# Reshaping a minibinder against an MmcQ-like protein

The starting design was an 87-residue helical minibinder, resting with its second and third helices against an MmcQ-like protein from Alistipes indistinctus. All the structures and binding effects described here were computed, and none was measured.

Target sequence: MDILELREYCLALPLAEETTPFDEMTLVYKVAGKMFLLTDMADFRWINVKCDPDRAVELRDRYAEVKEGYHMNKRHWNTVDMAGNLPEPLIREWILDSYRLVVNSLPRAKRETLLRLLEEDKT

Starting binder: GMSLRERFEIMFNLVKIMLKAKLKNSKDEETRRKAKKGLKLLEKIGKEGKENEDEEDFIQVVLSKLEQIAPHLLSEEDNEIIDRTLN

Predicted structure:
């Protein structure tokens, strides 16, 4: 998966937005004002994705490409090496999991709307 | 202990003050250029911080990035002052 494919996938998620809030080279994808993916535009080698804390530890143990969140809260974020041998469908699954975690943290009305839109896009 | 928000505010303001002093007082053009670039970065971060609802994750990224770049923009003495103030 290259950066253009990543961008296309992230922006296809309901109401996802792309921003550069820290500097010109740090790309952030948000939903409802909350980050679900962070990466470096200058050298696309990694992504940060949100993850359930117990699952995050499990993934780090299982995959050499998965490390503690770079620049992020290490309990809730993993860093995924994009230059490794991970199957693209697995990376897409983890991006979607991150998006869902953020959406599930929202107030009920907004959460239900976004989850419905997400289900419609996938079916 | 000191909250993540308090650490951010202290770190952000100290780095800003120190960079302003370098811009005003340094005779070295490279040091002044770095200070000006750093101040521009801090201005962007300040604006974006007001618009981010995910404040904790945003602040964590900012703190990590400031800790990464401060040794390149500031003197060892300045960095020691920052460390002492945050501890």
């Amino acid at each position: 998966m290259d950066i253009l494919e990543l961008r296309e996938y992230c922006l296809a998620l309901p109401l996802a937005e792309e921003t550069t809030p820290f500097d010109e080279m740090t790309l952030v994808y948000k939903v409802a004002g909350k980050m679900f993916l962070l990466t470096d535009m200058a050298d696309f080698r990694w992504i940060n994705v949100k993850c359930d804390p117990d699952r995050a530890v499990e993934l780090r143990d299982r995959y050499a490409e998965v490390k503690e969140g770079y620049h992020m809260n290490k309990r809730h974020w993993n860093t995924v090496d994009m230059a490794g041998n991970l199957p693209e469908p697995l990376i897409r699954e983890w991006i979607l999991d991150s998006y869902r975690l953020v959406v599930n943290s929202l107030p009920r009305a907004k959460r239900e709307t976004l989850l419905r839109l997400l289900e419609e896009d996938k079916t | 202990g000191m909250s993540l928000r308090e650490r951010f505010e202290i770190m952000f303001n100290l780095v800003k003050i120190m960079l302003k002093a370098k811009l005003k007082n340094s005779k070295d053009e490279e040091t002044r250029r770095k200070a000006k670039k750093g101040l521009k970065l801090l201005e962007k971060i300040g604006k974006e911080g007001k618009e981010n609802e995910d404040e904790e994750d945003f602040i964590q990224v900012v703190l990590s990035k400031l800790e990464q770049i401060a040794p390149h923009l500031l003197s060892e003495e300045d960095n020691e002052i920052i460390d002492r103030t945050l501890n």

The two helices gathered around F22, in a target loop. From helix 2, K44 hydrogen-bonded to the backbone of target T20 and lay along target P21, F22 and D23. From helix 3, F58, V61 and V62 gave that phenylalanine a nonpolar surround.

Polar contacts bordered this core. Binder D57 formed a salt bridge with target K50 and a hydrogen bond with target W77, while binder K65 paired with target D23 and hydrogen-bonded to target T26. Binder Q60, S64 and Q68 met a second target loop, Y70 to M72.

Each variant was built on the best design so far, the incumbent, and compared with it. Substitutions always refer to the binder.

## L41N + E56A

L41N + E56A left predicted binding about the same. In helix 2, L41 had rested against target D23, whereas asparagine only grazed target F22. In helix 3, alanine gave up a faint contact with target N73. Neither side chain seemed essential here, and the starting design remained the incumbent.

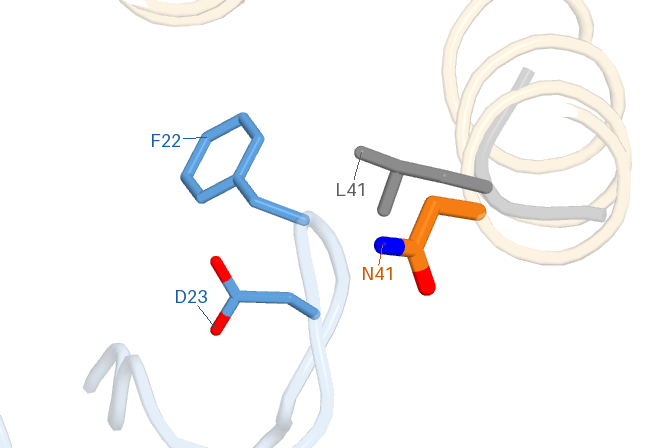
L41N near target F22 and D23, with the old side chain in gray, the new one in orange and target residues in blue. Each close-up shows one of several predicted models, with close polar atoms joined by dashes; only those that persist from model to model count as bonds in the text.

## K44H + E53Q + D57F + S64T

The calculation strongly disfavored K44H + E53Q + D57F + S64T. It gave no reliable placement of the binder, so only the former contacts could be read. Phenylalanine could not replace the charge pairing of D57 with target K50, and the bonds from K44 to target T20 and S64 to target H71 were also at risk. Any of these might have mattered.

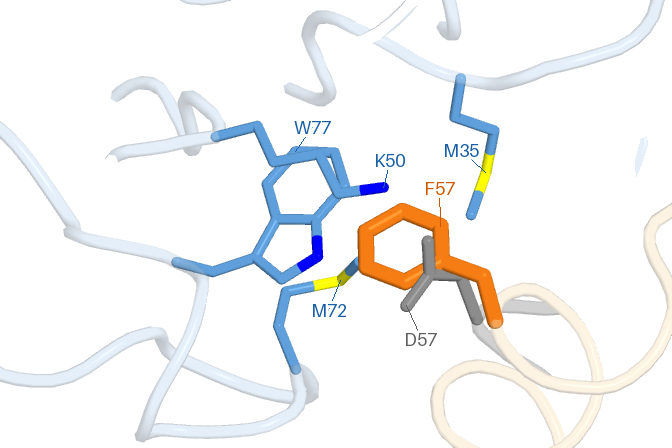
D57F laid onto the starting pose, with target M35, K50, M72 and W77.

## F58V + L63I

F58V + L63I was predicted to bind better and became the incumbent. The smaller valine in helix 3 kept contact with target F22 and added target M35, while position 63 stayed off the interface. Binder E48 also gained contact with F22 and a salt bridge to target K30. Removing the bulky ring may have let the helices settle more closely, though neither substitution was tested alone.

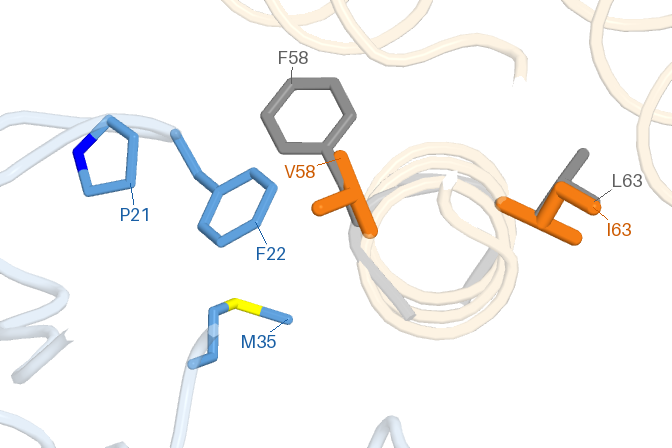
F58V + L63I, with target P21, F22 and M35.

## D57T + V58S

D57T + V58S brought a large predicted loss, and the binder's position became uncertain. Threonine removed the charge facing target K50, and serine put a small polar group where valine had met the nonpolar target F22 and M35. Both changes plausibly hurt.

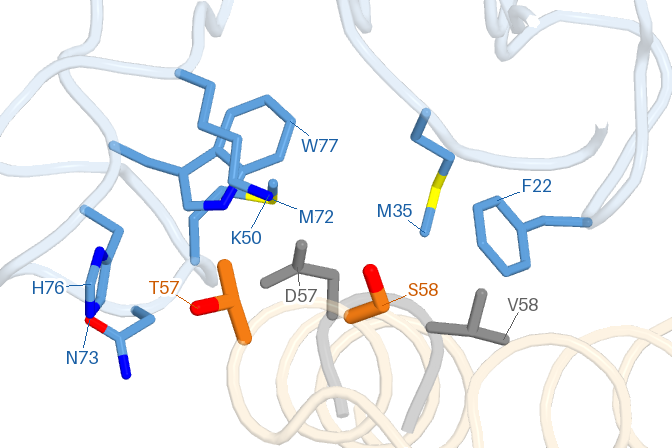
D57T + V58S, with target F22, M35, K50, M72, N73, H76 and W77.

## K44M + V61A

K44M + V61A was expected to be a much weaker binder, and no dependable complex emerged. Methionine lacked the amine that could bond to the backbone of target T20, and alanine offered less surface to target F22 and M72. On this incumbent, the pair may have loosened both helices' hold at once.

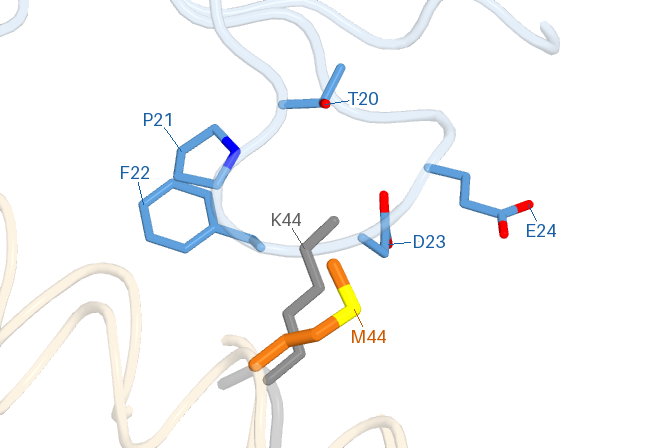
K44M, with target T20, P21, F22, D23 and E24.

## I45L + E55Q + S64G + K65L

I45L + E55Q + S64G + K65L was predicted to bind far worse, with the docking unresolved. It removed the charges behind the salt bridges from loop residue E55 to target K34 and from K65 to target D23, along with the hydroxyl facing target H71. I45 had only brushed target F22. The lost charges were reasonable suspects, but were not isolated.

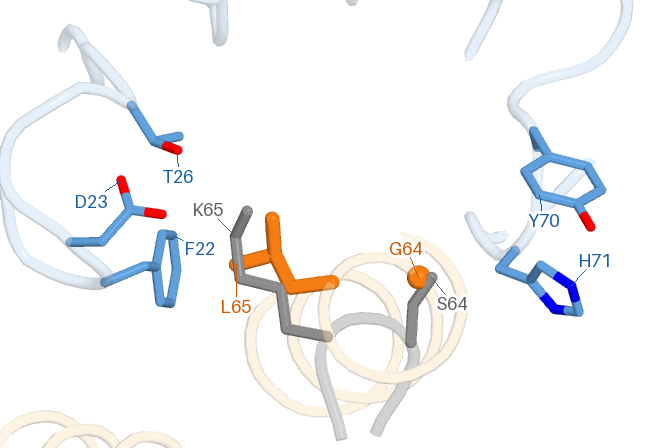
K65L + S64G, with target F22, D23, T26, Y70 and H71.

## E48Q + K65R

E48Q + K65R was expected to hurt. Glutamine still lay against target P21 and F22 but lost the salt bridge to target K30. Arginine kept the pairing with target D23 yet lost contact with target T26, and binder S64 lost its hydrogen bond to target H71. Even conservative exchanges apparently disturbed this polar network.

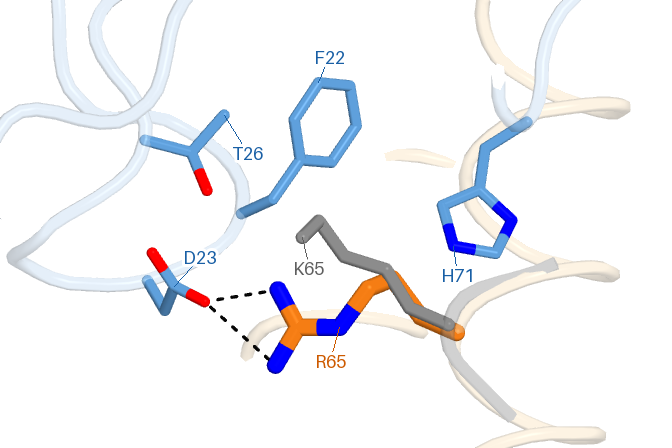
K65R, with target F22, D23, T26 and H71.

## L41T + Q60Y + S64G

The calculation favored L41T + Q60Y + S64G, and all three were carried forward. Tyrosine in helix 3 extended the contact from target M72 to N73, and binder E56 gained a hydrogen bond to N73. Glycine gave up the bond to target H71, while threonine shed only a faint contact with target D23. The broad aromatic ring may have outweighed those losses, though the credit belonged to the set.

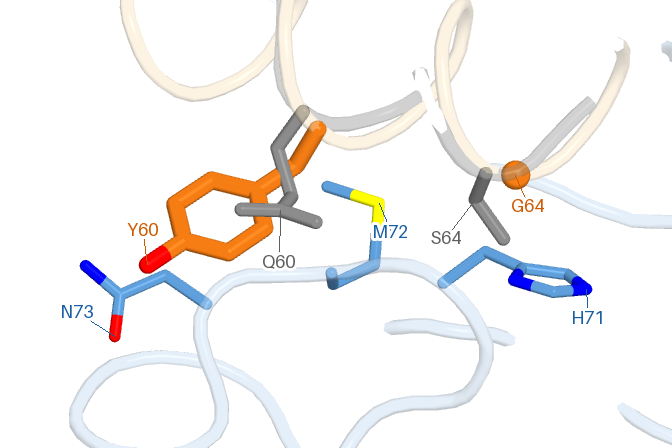
Q60Y + S64G, with target H71, M72 and N73.

## K44R + E48L + Q68K

K44R + E48L + Q68K was expected to be a weaker binder. Arginine bonded to the target backbone at P21 and F22 as well as T20. However, leucine lost the salt bridge to target K30, lysine lost the hydrogen bond to target Y70, and binder V61 parted from target L38. The added backbone bonds apparently did not compensate.

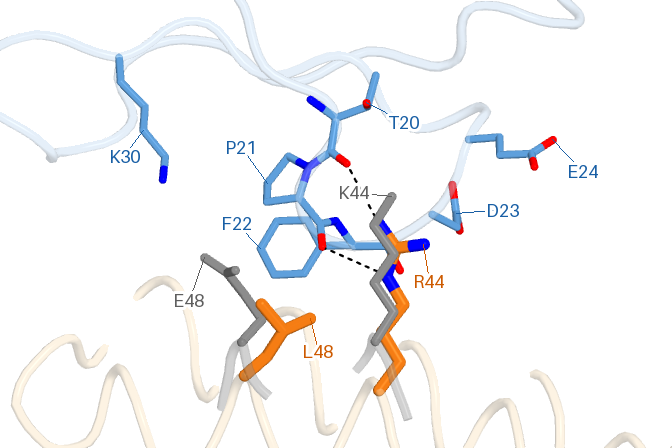
K44R + E48L, with target T20, P21, F22, D23, E24 and K30.

## K44A + E55R

A large predicted loss followed K44A + E55R. Alanine lost the bond to target T20 and only skimmed target P21 and F22. Arginine found the backbone of target G33, but replaced the salt bridge to target K34 with a like charge nearby. Lost coverage and charge repulsion could both have contributed.

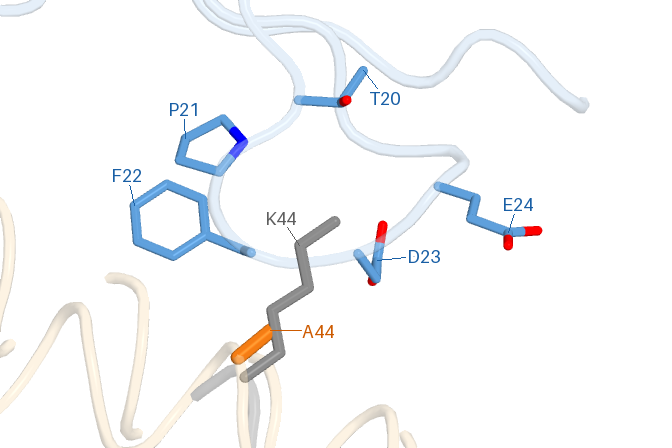
K44A, with target T20, P21, F22, D23 and E24.

## D57T + Q68L

D57T + Q68L was strongly disfavored by the calculation. Threonine touched target M35 and W77, but made neither the salt bridge to target K50 nor the hydrogen bond to W77. Leucine traded a hydrogen bond with target Y70 for contact with target H71. Nonpolar contact seemed a poor replacement for these polar interactions.

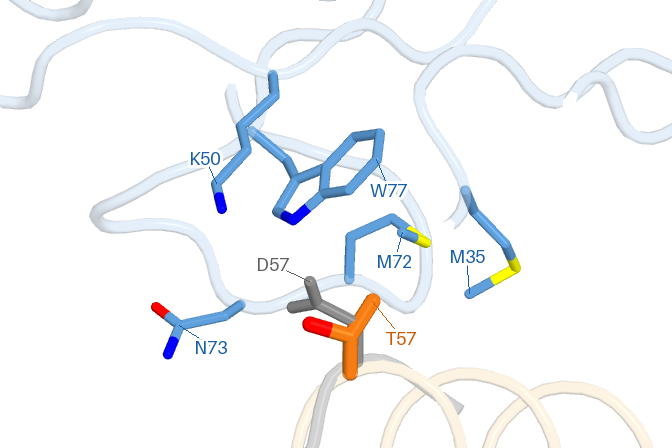
D57T, with target M35, K50, M72, N73 and W77.

## E48Y + E55S + D57L + Y60F

E48Y + E55S + D57L + Y60F was expected to hurt badly and yielded no trustworthy binding mode. It removed the acidic partners of target K30, K34 and K50 together, probably a greater disruption than losing the tyrosine hydroxyl near target M72 and N73.

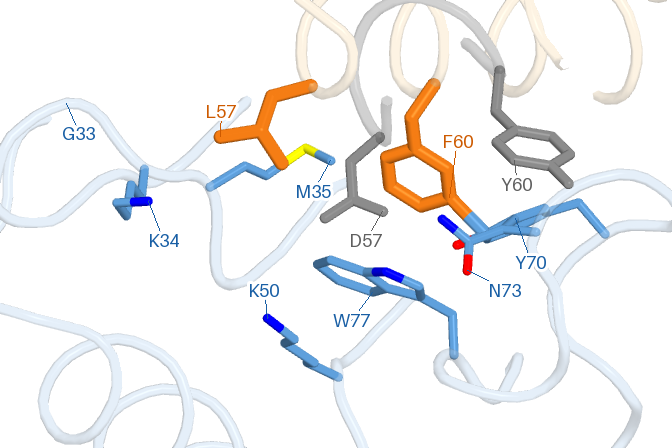
Y60F + D57L, with target G33, K34, M35, K50, Y70, N73 and W77.

## E48S + Y60F + K65P

E48S + Y60F + K65P was predicted to bind much worse, again without a settled placement. Serine could not form the salt bridge to target K30. Proline removed the amine serving target D23 and T26, and probably distorted helix 3, since it lacks a backbone NH. The effect of Y60F could not be separated from these.

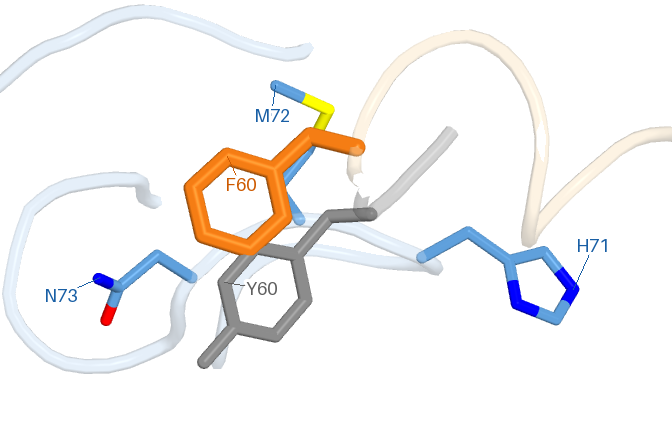
Y60F laid onto the incumbent's pose, with target H71, M72 and N73.

## E56A + G64S

E56A + G64S gave a predicted loss. Serine restored the hydrogen bond to target H71, but alanine lost the one to target N73. Binder V61 also left target L38, and binder Q68 lost its bond to target Y70. E56A had been part of a neutral variant earlier, when E56 made no such bond, so its cost may have depended on its neighbors.

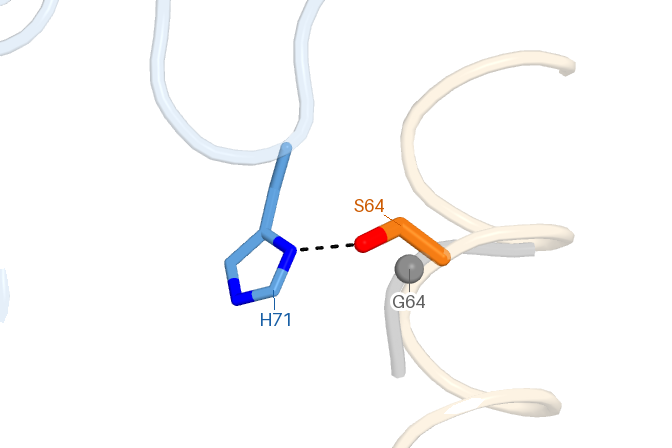
G64S, with target H71.

## K44M + I45T + V61A + V62A

K44M + I45T + V61A + V62A was expected to be a stronger binder and took over as incumbent. Methionine lost the bond to target T20 but stayed against target F22 and D23. Threonine, next along helix 2, now hydrogen-bonded to the backbone of F22 and lay against that residue. A61 kept target F22 and M72 but not L38, and A62 only brushed F22. Binder E67 gained a bond to target H71, while Q68 lost its bond to target Y70.

K44M + V61A had been strongly disfavored before. The new backbone bond may have replaced the old one, but V62A and the changed incumbent could also explain the reversal.

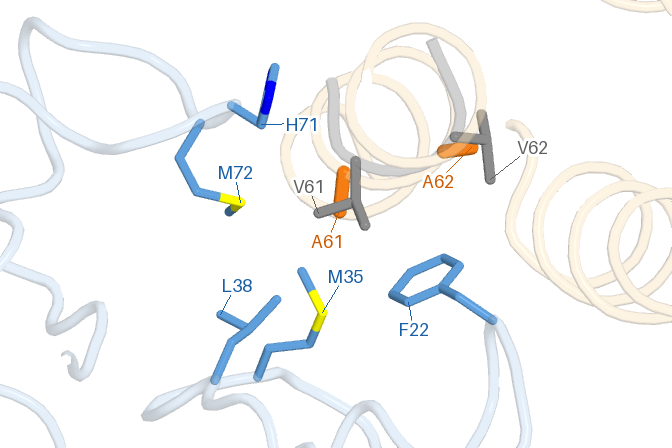
V61A + V62A, with target F22, M35, L38, H71 and M72.

## E56S + D57Y + G64Q

The calculation heavily disfavored E56S + D57Y + G64Q and could not place the binder reliably. Positions 56 and 64 had only lightly touched target N73 and H71. Putting a bulky neutral ring in place of the aspartate that held target K50 and W77 was the likeliest cause, though glutamine might also have crowded H71.

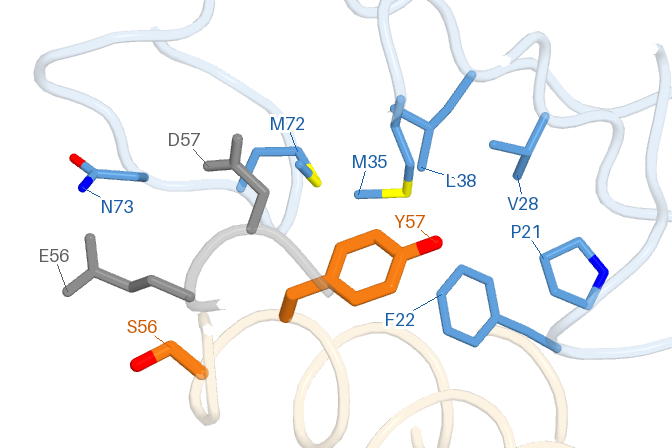
D57Y + E56S laid onto the incumbent's pose, with target P21, F22, V28, M35, L38, M72 and N73.

## I17E + E55D

I17E + E55D produced a predicted gain, and both were kept. The shorter aspartate preserved the loop's salt bridge to target K34, while position 17, in helix 1, had no lasting target contact before or after. The contacts did not explain the improvement.

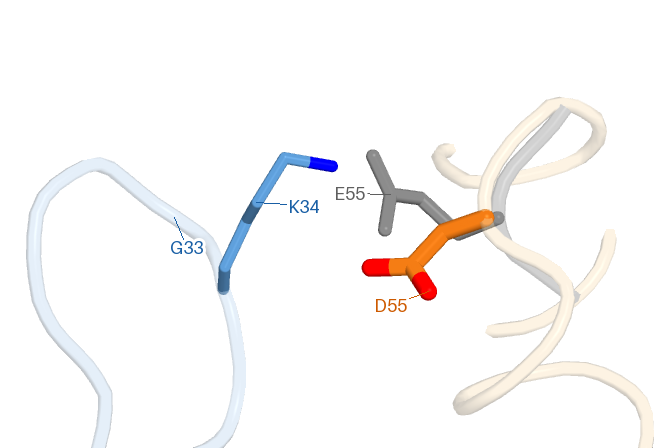
E55D, with target G33 and K34.

## T45H + E48Q + D57A + G64D

T45H + E48Q + D57A + G64D was expected to be a far weaker binder, with no credible docked arrangement. It replaced the threonine bonded to target F22, neutralized the partners of target K30 and K50, and added a charge beside target H71. The cost could not be assigned to any one change.

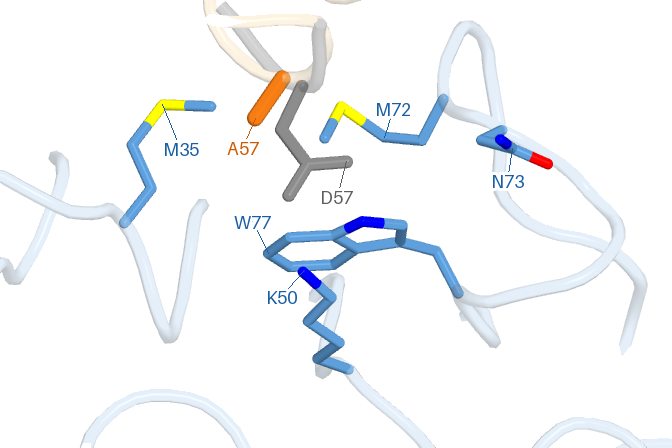
D57A laid onto the incumbent's pose, with target M35, K50, M72, N73 and W77.

## What the target asked of a binder

The best design overall came from the I17E + E55D variant. It had a confidently modelled interface and was predicted to bind far better than the start, carrying I17E + L41T + K44M + I45T + E55D + F58V + Q60Y + V61A + V62A + L63I + S64G.

Final binder: GMSLRERFEIMFNLVKEMLKAKLKNSKDEETRRKAKKGLKTLEMTGKEGKENEDDEDVIYAAIGKLEQIAPHLLSEEDNEIIDRTLN

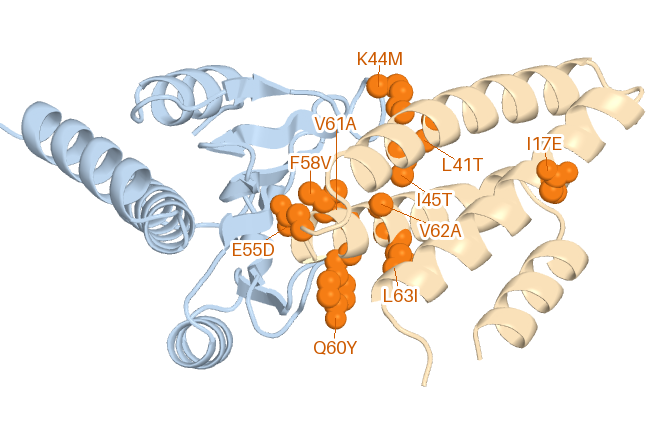
The whole final complex, with the target in pale blue, the binder in pale orange and side chains that differ from the start as orange spheres.

The predictions favored compact side chains around target F22: valine at binder position 58, alanine at 61 and threonine at 45, which also bonded to the target backbone. Methionine at 44 and alanine at 61 were favored only in the company of other changes. Along the second target loop, the favored set included tyrosine at 60 against M72 and N73, glycine at 64 and glutamate at 67 bonded to H71.

They also favored matching the target's charges, with acidic side chains at binder positions 48, 55 and 57 facing K30, K34 and K50, and lysine at 65 serving D23 and T26. Every variant that replaced D57 brought a large predicted loss, although none changed it alone. The changes to avoid, by these calculations, were neutralizing or reversing those charges and trading them for nonpolar bulk, even where the new side chain made contacts of its own.